Side-chain replacements in a minibinder against Symbiodinium PP5

The target is the PP5 protein of Symbiodinium, possibly a single domain of it: MAEAERVRQQGNMAVKAGHWREAIEFYTQALGLVGMHTGCREHALILGNRCHCYMRLGRHGDARADAERAVEVDPTYTKGLYRLALCQKELSDLAGAWESATRAAALEPTNPEISVLQATIARLEG

The starting design is a 63-residue minibinder: MSEEEELIRAMRQLQARALRHARRTGTPVDLPPVDDDSLPVVARWADQAAELWDAEDFDEEDQ

Predicted starting complex, target first:
């Protein structure tokens, strides 16, 4: 587990440098190292970070897959639901985006990031 | 409070956080207005909010 944490930190450093492809490679390596012995939370967080990198590259389908998996492994990962909604919005799945954002809002009802996302989705649908 | 008033309050909260982040990091900011709830403005705030929330994940590793 210490090795997986080191590799994840290398991914974080690549993100801070704007090296999205390099970050994805590190997060993919970290996912392989965590296996079934790691808690759902850490697994979900690595997937959420890789989702972010895919979004920065404009690879919205890959991003959605990671966000979907992250919320599957940890259904209380509010930021994962938020990222899933972002991916769904970019893919024009507005019904899915609304559902995911609403689930995130149920977990954090006063979160301003979720509020402006919901408002955007509603206006796009309208 | 109306849905529009709640949305404007959310945008003002995000403005305050974005300004604090910019001051902390020394980065310039170009932020949307906070008293306009039209789609183009709210969408820009959604993009800005996503960047602010993502920055928390990576900036905290520096501590």
């Amino acid at each position: 587990m210490a090795e997986a944490e080191r590799v994840r930190q290398q991914g974080n450093m690549a993100v801070k440098a704007g090296h999205w492809r390099e970050a994805i490679e590190f997060y993919t390596q970290a996912l392989g190292l965590v296996g079934m012995h790691t808690g759902c939370r850490e697994h979900a967080l690595i997937l959420g970070n890789r989702c972010h990198c895919y979004m920065r590259l404009g690879r919205h389908g890959d991003a959605r897959a990671d966000a979907e998996r992250a919320v599957e492994v940890d259904p209380t990962y509010t930021k994962g639901l938020y990222r899933l909604a972002l991916c769904q919005k970019e893919l024009s799945d507005l019904a899915g985006a609304w559902e995911s954002a609403t689930r995130a809002a149920a977990l954090e009802p006063t979160n301003p990031e979720i509020s402006v996302l919901q408002a955007t989705i509603a206006r796009l649908e309208g | 409070m109306s849905e529009e008033e709640e949305l404007i309050r959310a945008m003002r909260q995000l403005q305050a956080r974005a300004l604090r982040h910019a001051r902390r990091t020394g980065t310039p900011v170009d932020l949307p207005p906070v008293d306009d709830d039209s789609l183009p403005v709210v969408a820009r705030w959604a993009d800005q909010a996503a960047e602010l929330w993502d920055a928390e994940d990576f900036d905290e590793e520096d501590q």

The site is mostly helical. At one end, target Pro112, Val116 and Ala119 offer a nonpolar surface flanked by Glu113 and Arg123, and both binder helices meet it. The second helix continues past target Lys79, Tyr82 and Arg83 toward His52, Asn12 and Val15. All structures and statements about binding here come from computation, not experiment. Each step is compared with the baseline, the best design up to that point.

The first step combines D37M and F58Y. Binder Asp37 forms a salt bridge and a backbone hydrogen bond with target Arg123, while Phe58 rests against target Asn12, Val15, Asn49 and His52. The variant scores above the starting design and becomes the baseline. Met37 keeps only the backbone bond. Tyr58 retains the ring's contacts and adds a hydrogen bond to His52 and a backbone bond to target Lys16, so a polar aromatic may suit this partly polar patch.

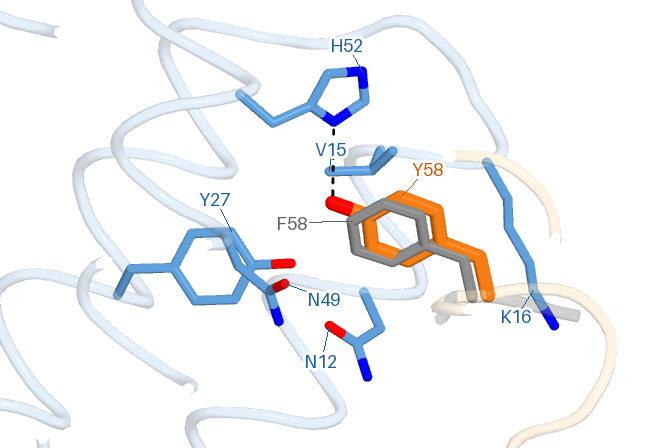
F58Y beside target Asn12, Val15, Lys16, Asn49 and His52, with the old side chain gray, the new one orange and target residues blue. Here and below, any dashes link polar atoms that lie close in one sampled model; a bond that most other predictions lack is treated as absent in the text.

Next come E3P, E6V, A10H and D54E. Binder Glu3 and Glu6 have no lasting contacts, Ala10 touches target Pro112, and Asp54 engages target His52 and Arg83. The set is predicted to be advantageous and is carried forward. His10 adds a hydrogen bond to target Ser115. Glu54 loses its hydrogen bond to His52 but pairs with both target Lys79 and Arg83, probably through its longer reach. Either gain could contribute.

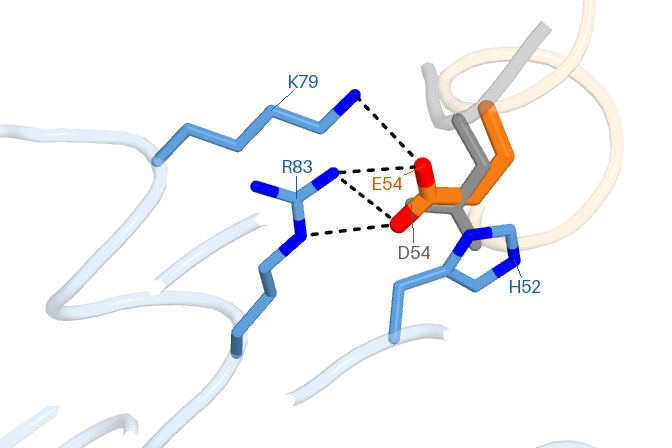
D54E with target His52, Lys79 and Arg83.

The third step makes M11F, T25Q, M37D and D57T. Binder Met11 grazes target Val116, Thr25 lies off the interface, Met37 bonds to target Arg123, and Asp57 pairs with target Lys79. This design scores far below the baseline. The binder shifts, Asp37 fails to hold Arg123, and Thr57 trades the salt bridge for a hydrogen bond. Binder Leu39 and Val42 also lose contacts, suggesting a loosened end of the interface.

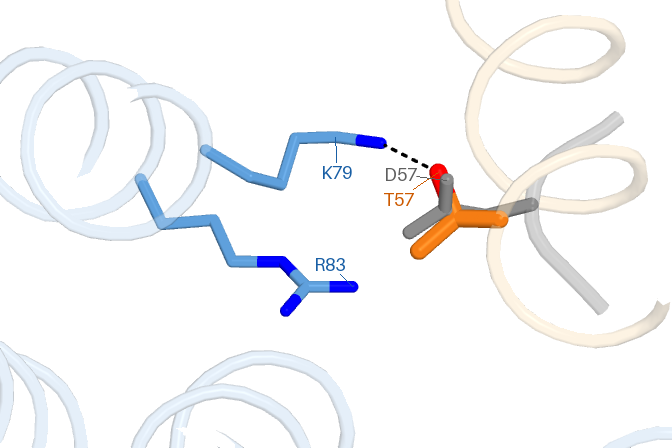
D57T with target Lys79 and Arg83.

L39D, D57Q, Y58R and D59E follow. Binder Leu39 lies against target Arg123 and Leu124, Asp57 pairs with target Lys79, Tyr58 covers the patch around target His52, and Asp59 brushes target Lys16. The replacements are predicted to be tolerated, with no clear gain, and the baseline stands. Asp39 forms a salt bridge with Arg123, and Gln57 hydrogen-bonds to target Asn49, Lys79 and Arg83. These bonds may offset Arg58, which keeps only target Val15 and approaches the like charge of target Arg56.

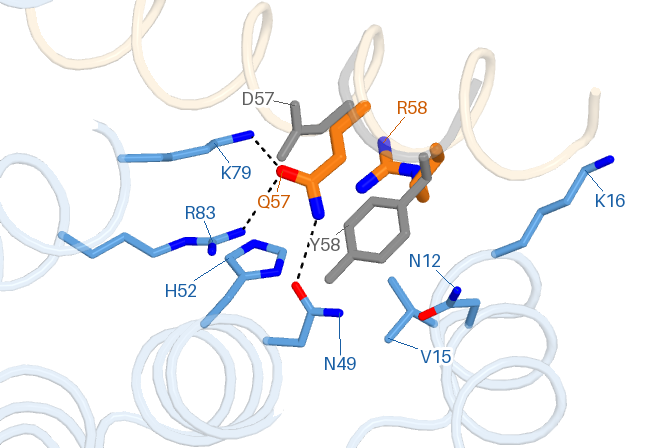
Y58R and D57Q with target Val15, Asn49, His52, Lys79 and Arg83.

Step five introduces L39A, E54Q, D57E and D62H. Binder Leu39 contacts target Arg123 and Leu124, Glu54 and Asp57 supply acids to the basic patch around target Lys79, and Asp62 is free. The predicted effect is severely damaging. Ala39 loses Leu124 and Gln54 exchanges its salt bridges for a hydrogen bond to target Arg83. Glu57 now pairs with both basic residues and His62 touches target Met13, apparently without compensating.

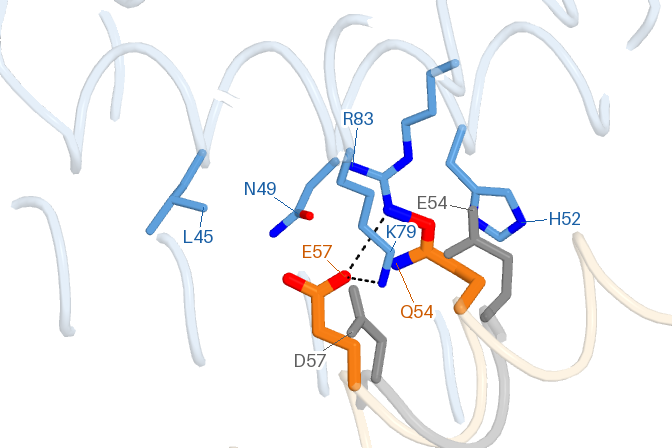
E54Q and D57E with target His52, Lys79 and Arg83.

L7A, M37I, S38I and Q63N are then tried together. Binder Leu7 covers target Val116 and Ala119, Met37 and, faintly, Ser38 meet target Arg123, and Gln63 has no partner. The variant falls far below the baseline and cannot be placed reliably on the target. Alanine would cover less nonpolar surface, and branched isoleucines could constrain the loop, but the causes cannot be separated.

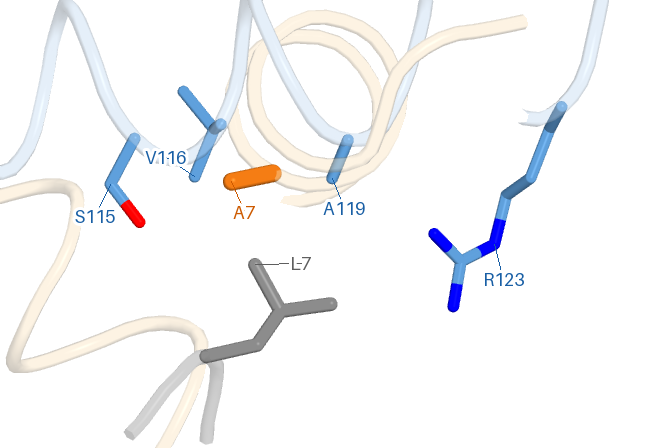
L7A, laid onto the earlier design's pose, with target Val116 and Ala119.

The seventh step applies L7M, H10L, A43R and D57A. Binder Leu7 sits on target Val116 and Ala119, His10 bonds to target Ser115, Ala43 skims target Thr120, and Asp57 pairs with target Lys79. Together they are predicted to be highly damaging, leaving the binding mode uncertain. Leu10 and Ala57 lack polar side chains for the earlier bonds, and Arg43 might be repelled by target Arg123.

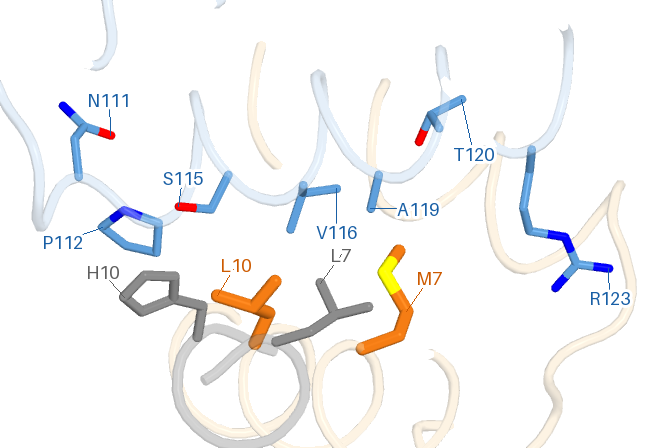
H10L and L7M with target Pro112, Ser115, Val116 and Ala119.

In R17P, A49D, E54Q and Q63N, the residues replaced are binder Arg17 and Ala49, both against target Glu113, Glu54, which bridges target Lys79 and Arg83, and the free Gln63. The result scores far lower, with no dependable arrangement of the complex. Proline removes a salt bridge and probably disrupts the first helix, Asp49 would put acid beside acid, and Gln54 is uncharged.

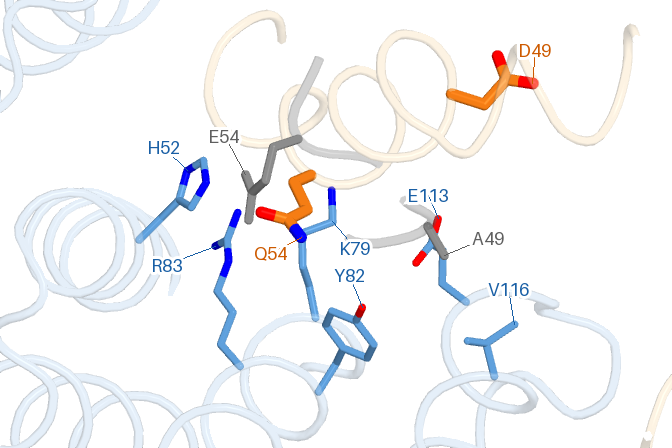
E54Q and A49D with target Lys79, Arg83 and Glu113.

Step nine brings L14F, L39M, A49Y and E54A. Binder Leu14 nestles among target Pro112, Glu113 and Val116, and Ala49 also touches Glu113. Leu39 meets target Arg123 and Leu124, while Glu54 holds target Lys79 and Arg83. Predicted binding suffers greatly, and no trustworthy complex emerges. Aromatic rings may crowd the space around Glu113, and Ala54 cannot form salt bridges.

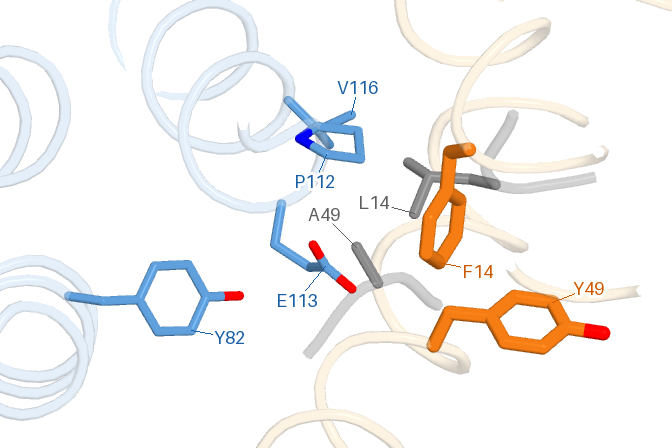
L14F and A49Y with target Pro112, Glu113 and Val116.

V42F and Q63F alter binder Val42, which lies against target Ala119, Thr120 and Arg123, and the unengaged Gln63. The pair scores well below the baseline, a large loss. Phe42 keeps the same partners and Phe63 finds none, but binder Ala46 leaves target Val116 and Glu54 releases target Lys79. The bulkier residue at 42 may displace the second helix.

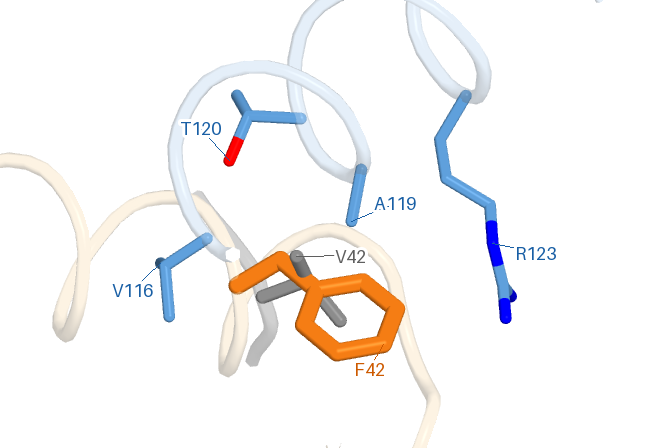
V42F with target Val116, Ala119, Thr120 and Arg123.

The eleventh step joins L14Q, R17H, L39R and A49I. Binder Leu14, Arg17 and Ala49 surround target Glu113, and Leu39 touches target Arg123 and Leu124. These replacements are predicted to be very damaging, and the binder's position becomes uncertain. Plausibly, Gln14 is too polar for target Pro112 and Val116, His17 cannot sustain the salt bridge, Arg39 repels Arg123, or Ile49 is too large.

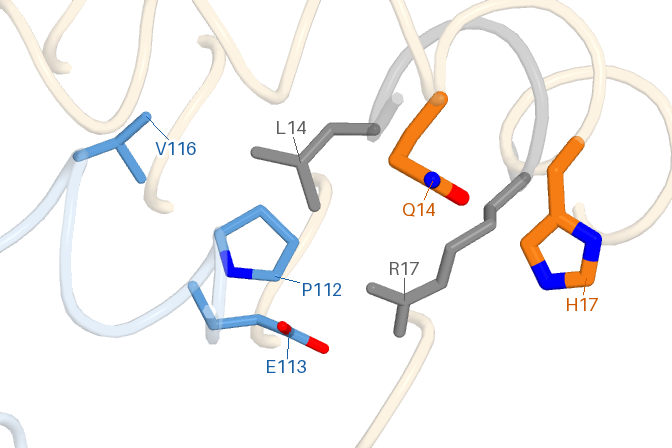
L14Q and R17H, laid onto the earlier design's pose, with target Pro112, Glu113 and Val116.

Step twelve comprises M11L, T25Q, Q48V and D57T. Binder Met11 only grazes target Val116, Thr25 and Gln48 make no steady contacts, and Asp57 pairs with target Lys79. The design scores above the baseline and replaces it. Leu11 settles against Val116, Thr57 hydrogen-bonds to Lys79, and binder Asp59 gains a salt bridge to target Lys16, although Trp45 slips from Val116 and some backbone bonds lapse. Better nonpolar packing by Leu11 is a possible cause. T25Q and D57T also appeared in step three, so that loss more likely involved M11F or M37D.

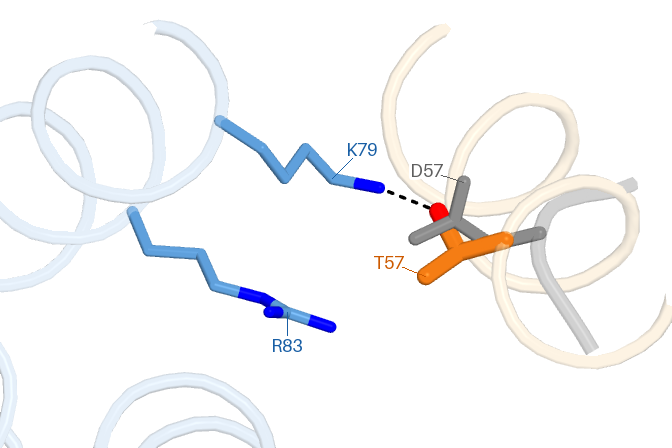
D57T with target Lys79 and Arg83.

Q13E and E51D involve binder Gln13, which touches target Pro112, and Glu51, which has no target partner. The score is essentially unchanged, and neither is retained. Glu13 still touches Pro112 and Asp51 stays free, consistent with conservative replacements at the margin of the interface.

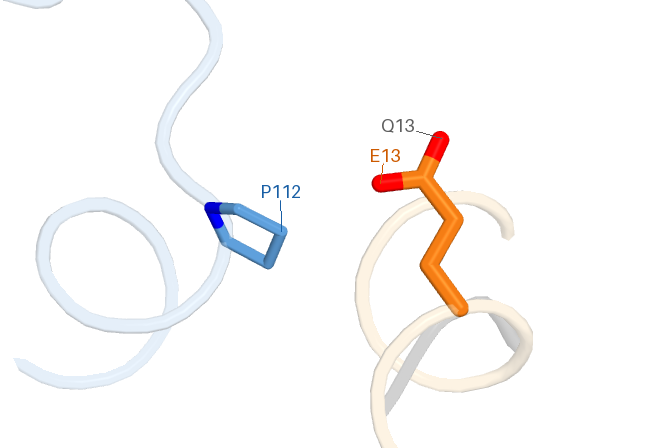
Q13E with target Pro112.

The next set is E4M, A46S, A49V and D62E. Binder Glu4 is unengaged, Ala46 rests on target Val116, Ala49 meets target Glu113, and Asp62 now pairs with target Lys16. A large drop below the baseline follows. Val49 and Glu62 keep their partners, but Ser46 only brushes its neighbours and binder Trp53 loses target Asn111. Added polarity at 46 or bulk at 49 may spoil the close approach of the helix.

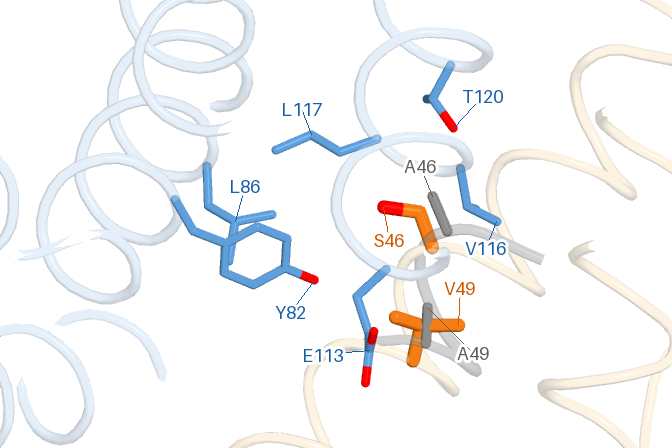
A46S and A49V with target Tyr82, Glu113, Val116 and Thr120.

Step fifteen makes L14F, E51N, E56D and E61D. Binder Leu14 contacts target Pro112, Glu113 and Val116, Glu51 is free, and Glu56 lies near the like-charged Glu113. Glu61 pairs with target Arg8 and hydrogen-bonds to target Asn12 and Asn49. The combination is predicted to be strongly damaging. Asp56 escapes the repulsion, but Asp61 loses its bonds, probably for lack of length. Phe14 keeps its partners, yet may act as a wedge, since binder His10, Gln13 and Ala46 all lose packing.

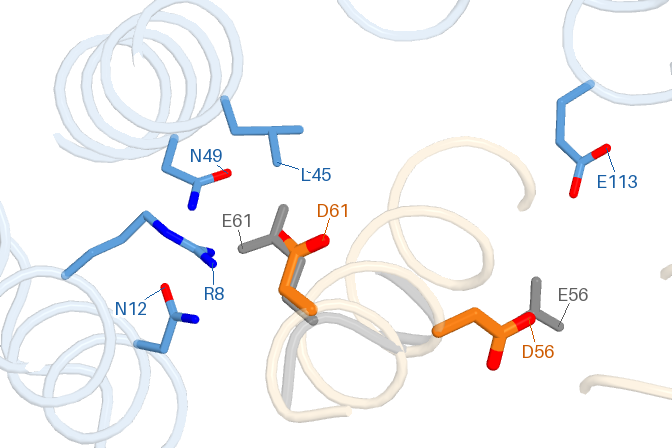
E61D and E56D with target Arg8, Asn12, Asn49 and Glu113.

W45V and A49H replace binder Trp45, now only lightly touching target Val116, and Ala49, beside target Glu113. The variant scores far below the baseline and has no reliable modelled placement. Histidine may not fit at 49, and removing tryptophan could weaken the binder's own packing.

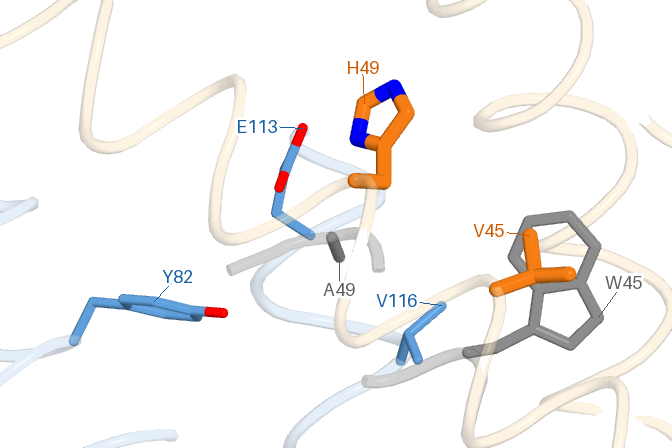
A49H and W45V with target Tyr82, Glu113 and Val116.

Step seventeen tests M37D, L39P, E54D and Y58F. Binder Met37 and Leu39 meet target Arg123, with Leu39 also reaching target Leu124. Glu54 bridges target Lys79 and Arg83, and Tyr58 bonds to target His52. The prediction is again heavily damaging. Asp37 gains a salt bridge and Asp54 keeps the existing ones, so lost charge pairing is no explanation. Pro39 loses Leu124, Phe58 loses its hydrogen bond, and binder Ala46 leaves target Val116; any of these could matter.

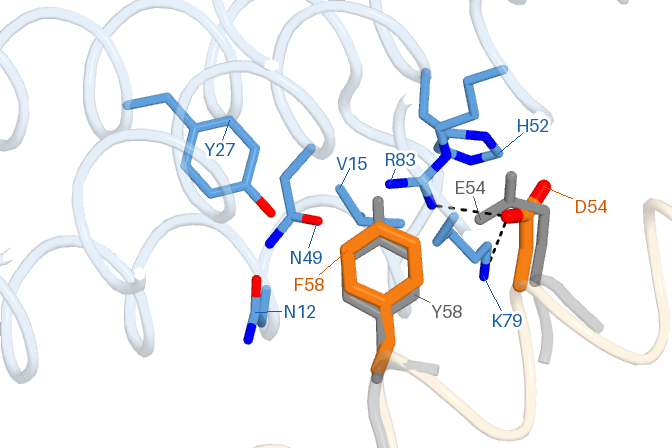
Y58F and E54D with target Asn12, Val15, His52, Lys79 and Arg83.

The best design overall comes from step twelve and carries E3P, E6V, A10H, M11L, T25Q, D37M, Q48V, D54E, D57T and F58Y. It scores far above the starting design, and its interface is predicted with confidence: MSPEEVLIRHLRQLQARALRHARRQGTPVDLPPVDDMSLPVVARWADVAAELWEAETYDEEDQ

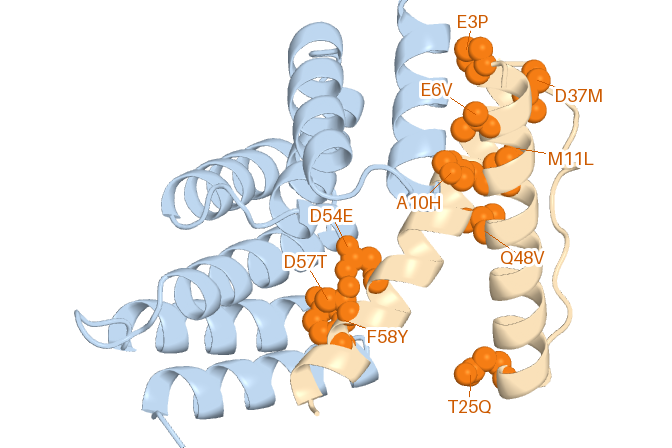
The final complex, with the target pale blue, the binder pale orange and side chains that differ from the start as orange spheres.

Because replacements came in groups, the preferences at single positions are inferences. The predictions favor aliphatic cover of the target surface from Pro112 to Thr120, supplied by binder Leu7, Leu11, Leu14 and Val42, with small alanines at 46 and 49. Binder His10 bonds to target Ser115, Arg17 complements target Glu113, and Trp53, never varied, lies among target Lys79, Tyr82 and Asn111. Toward the other end, the predictions favor glutamate at binder 54 for target Lys79 and Arg83, a hydrogen-bonding residue at 57, tyrosine at 58 near target His52, and the acids Asp59, Glu61 and Asp62 facing target Lys16 and Arg8.

The predictions argue against phenylalanine at binder 11, 14 or 42, anything larger than alanine at 49, a neutral residue at 54, a shorter acid at 61, and proline at 17 or 39. Each occurs only in designs that score far lower.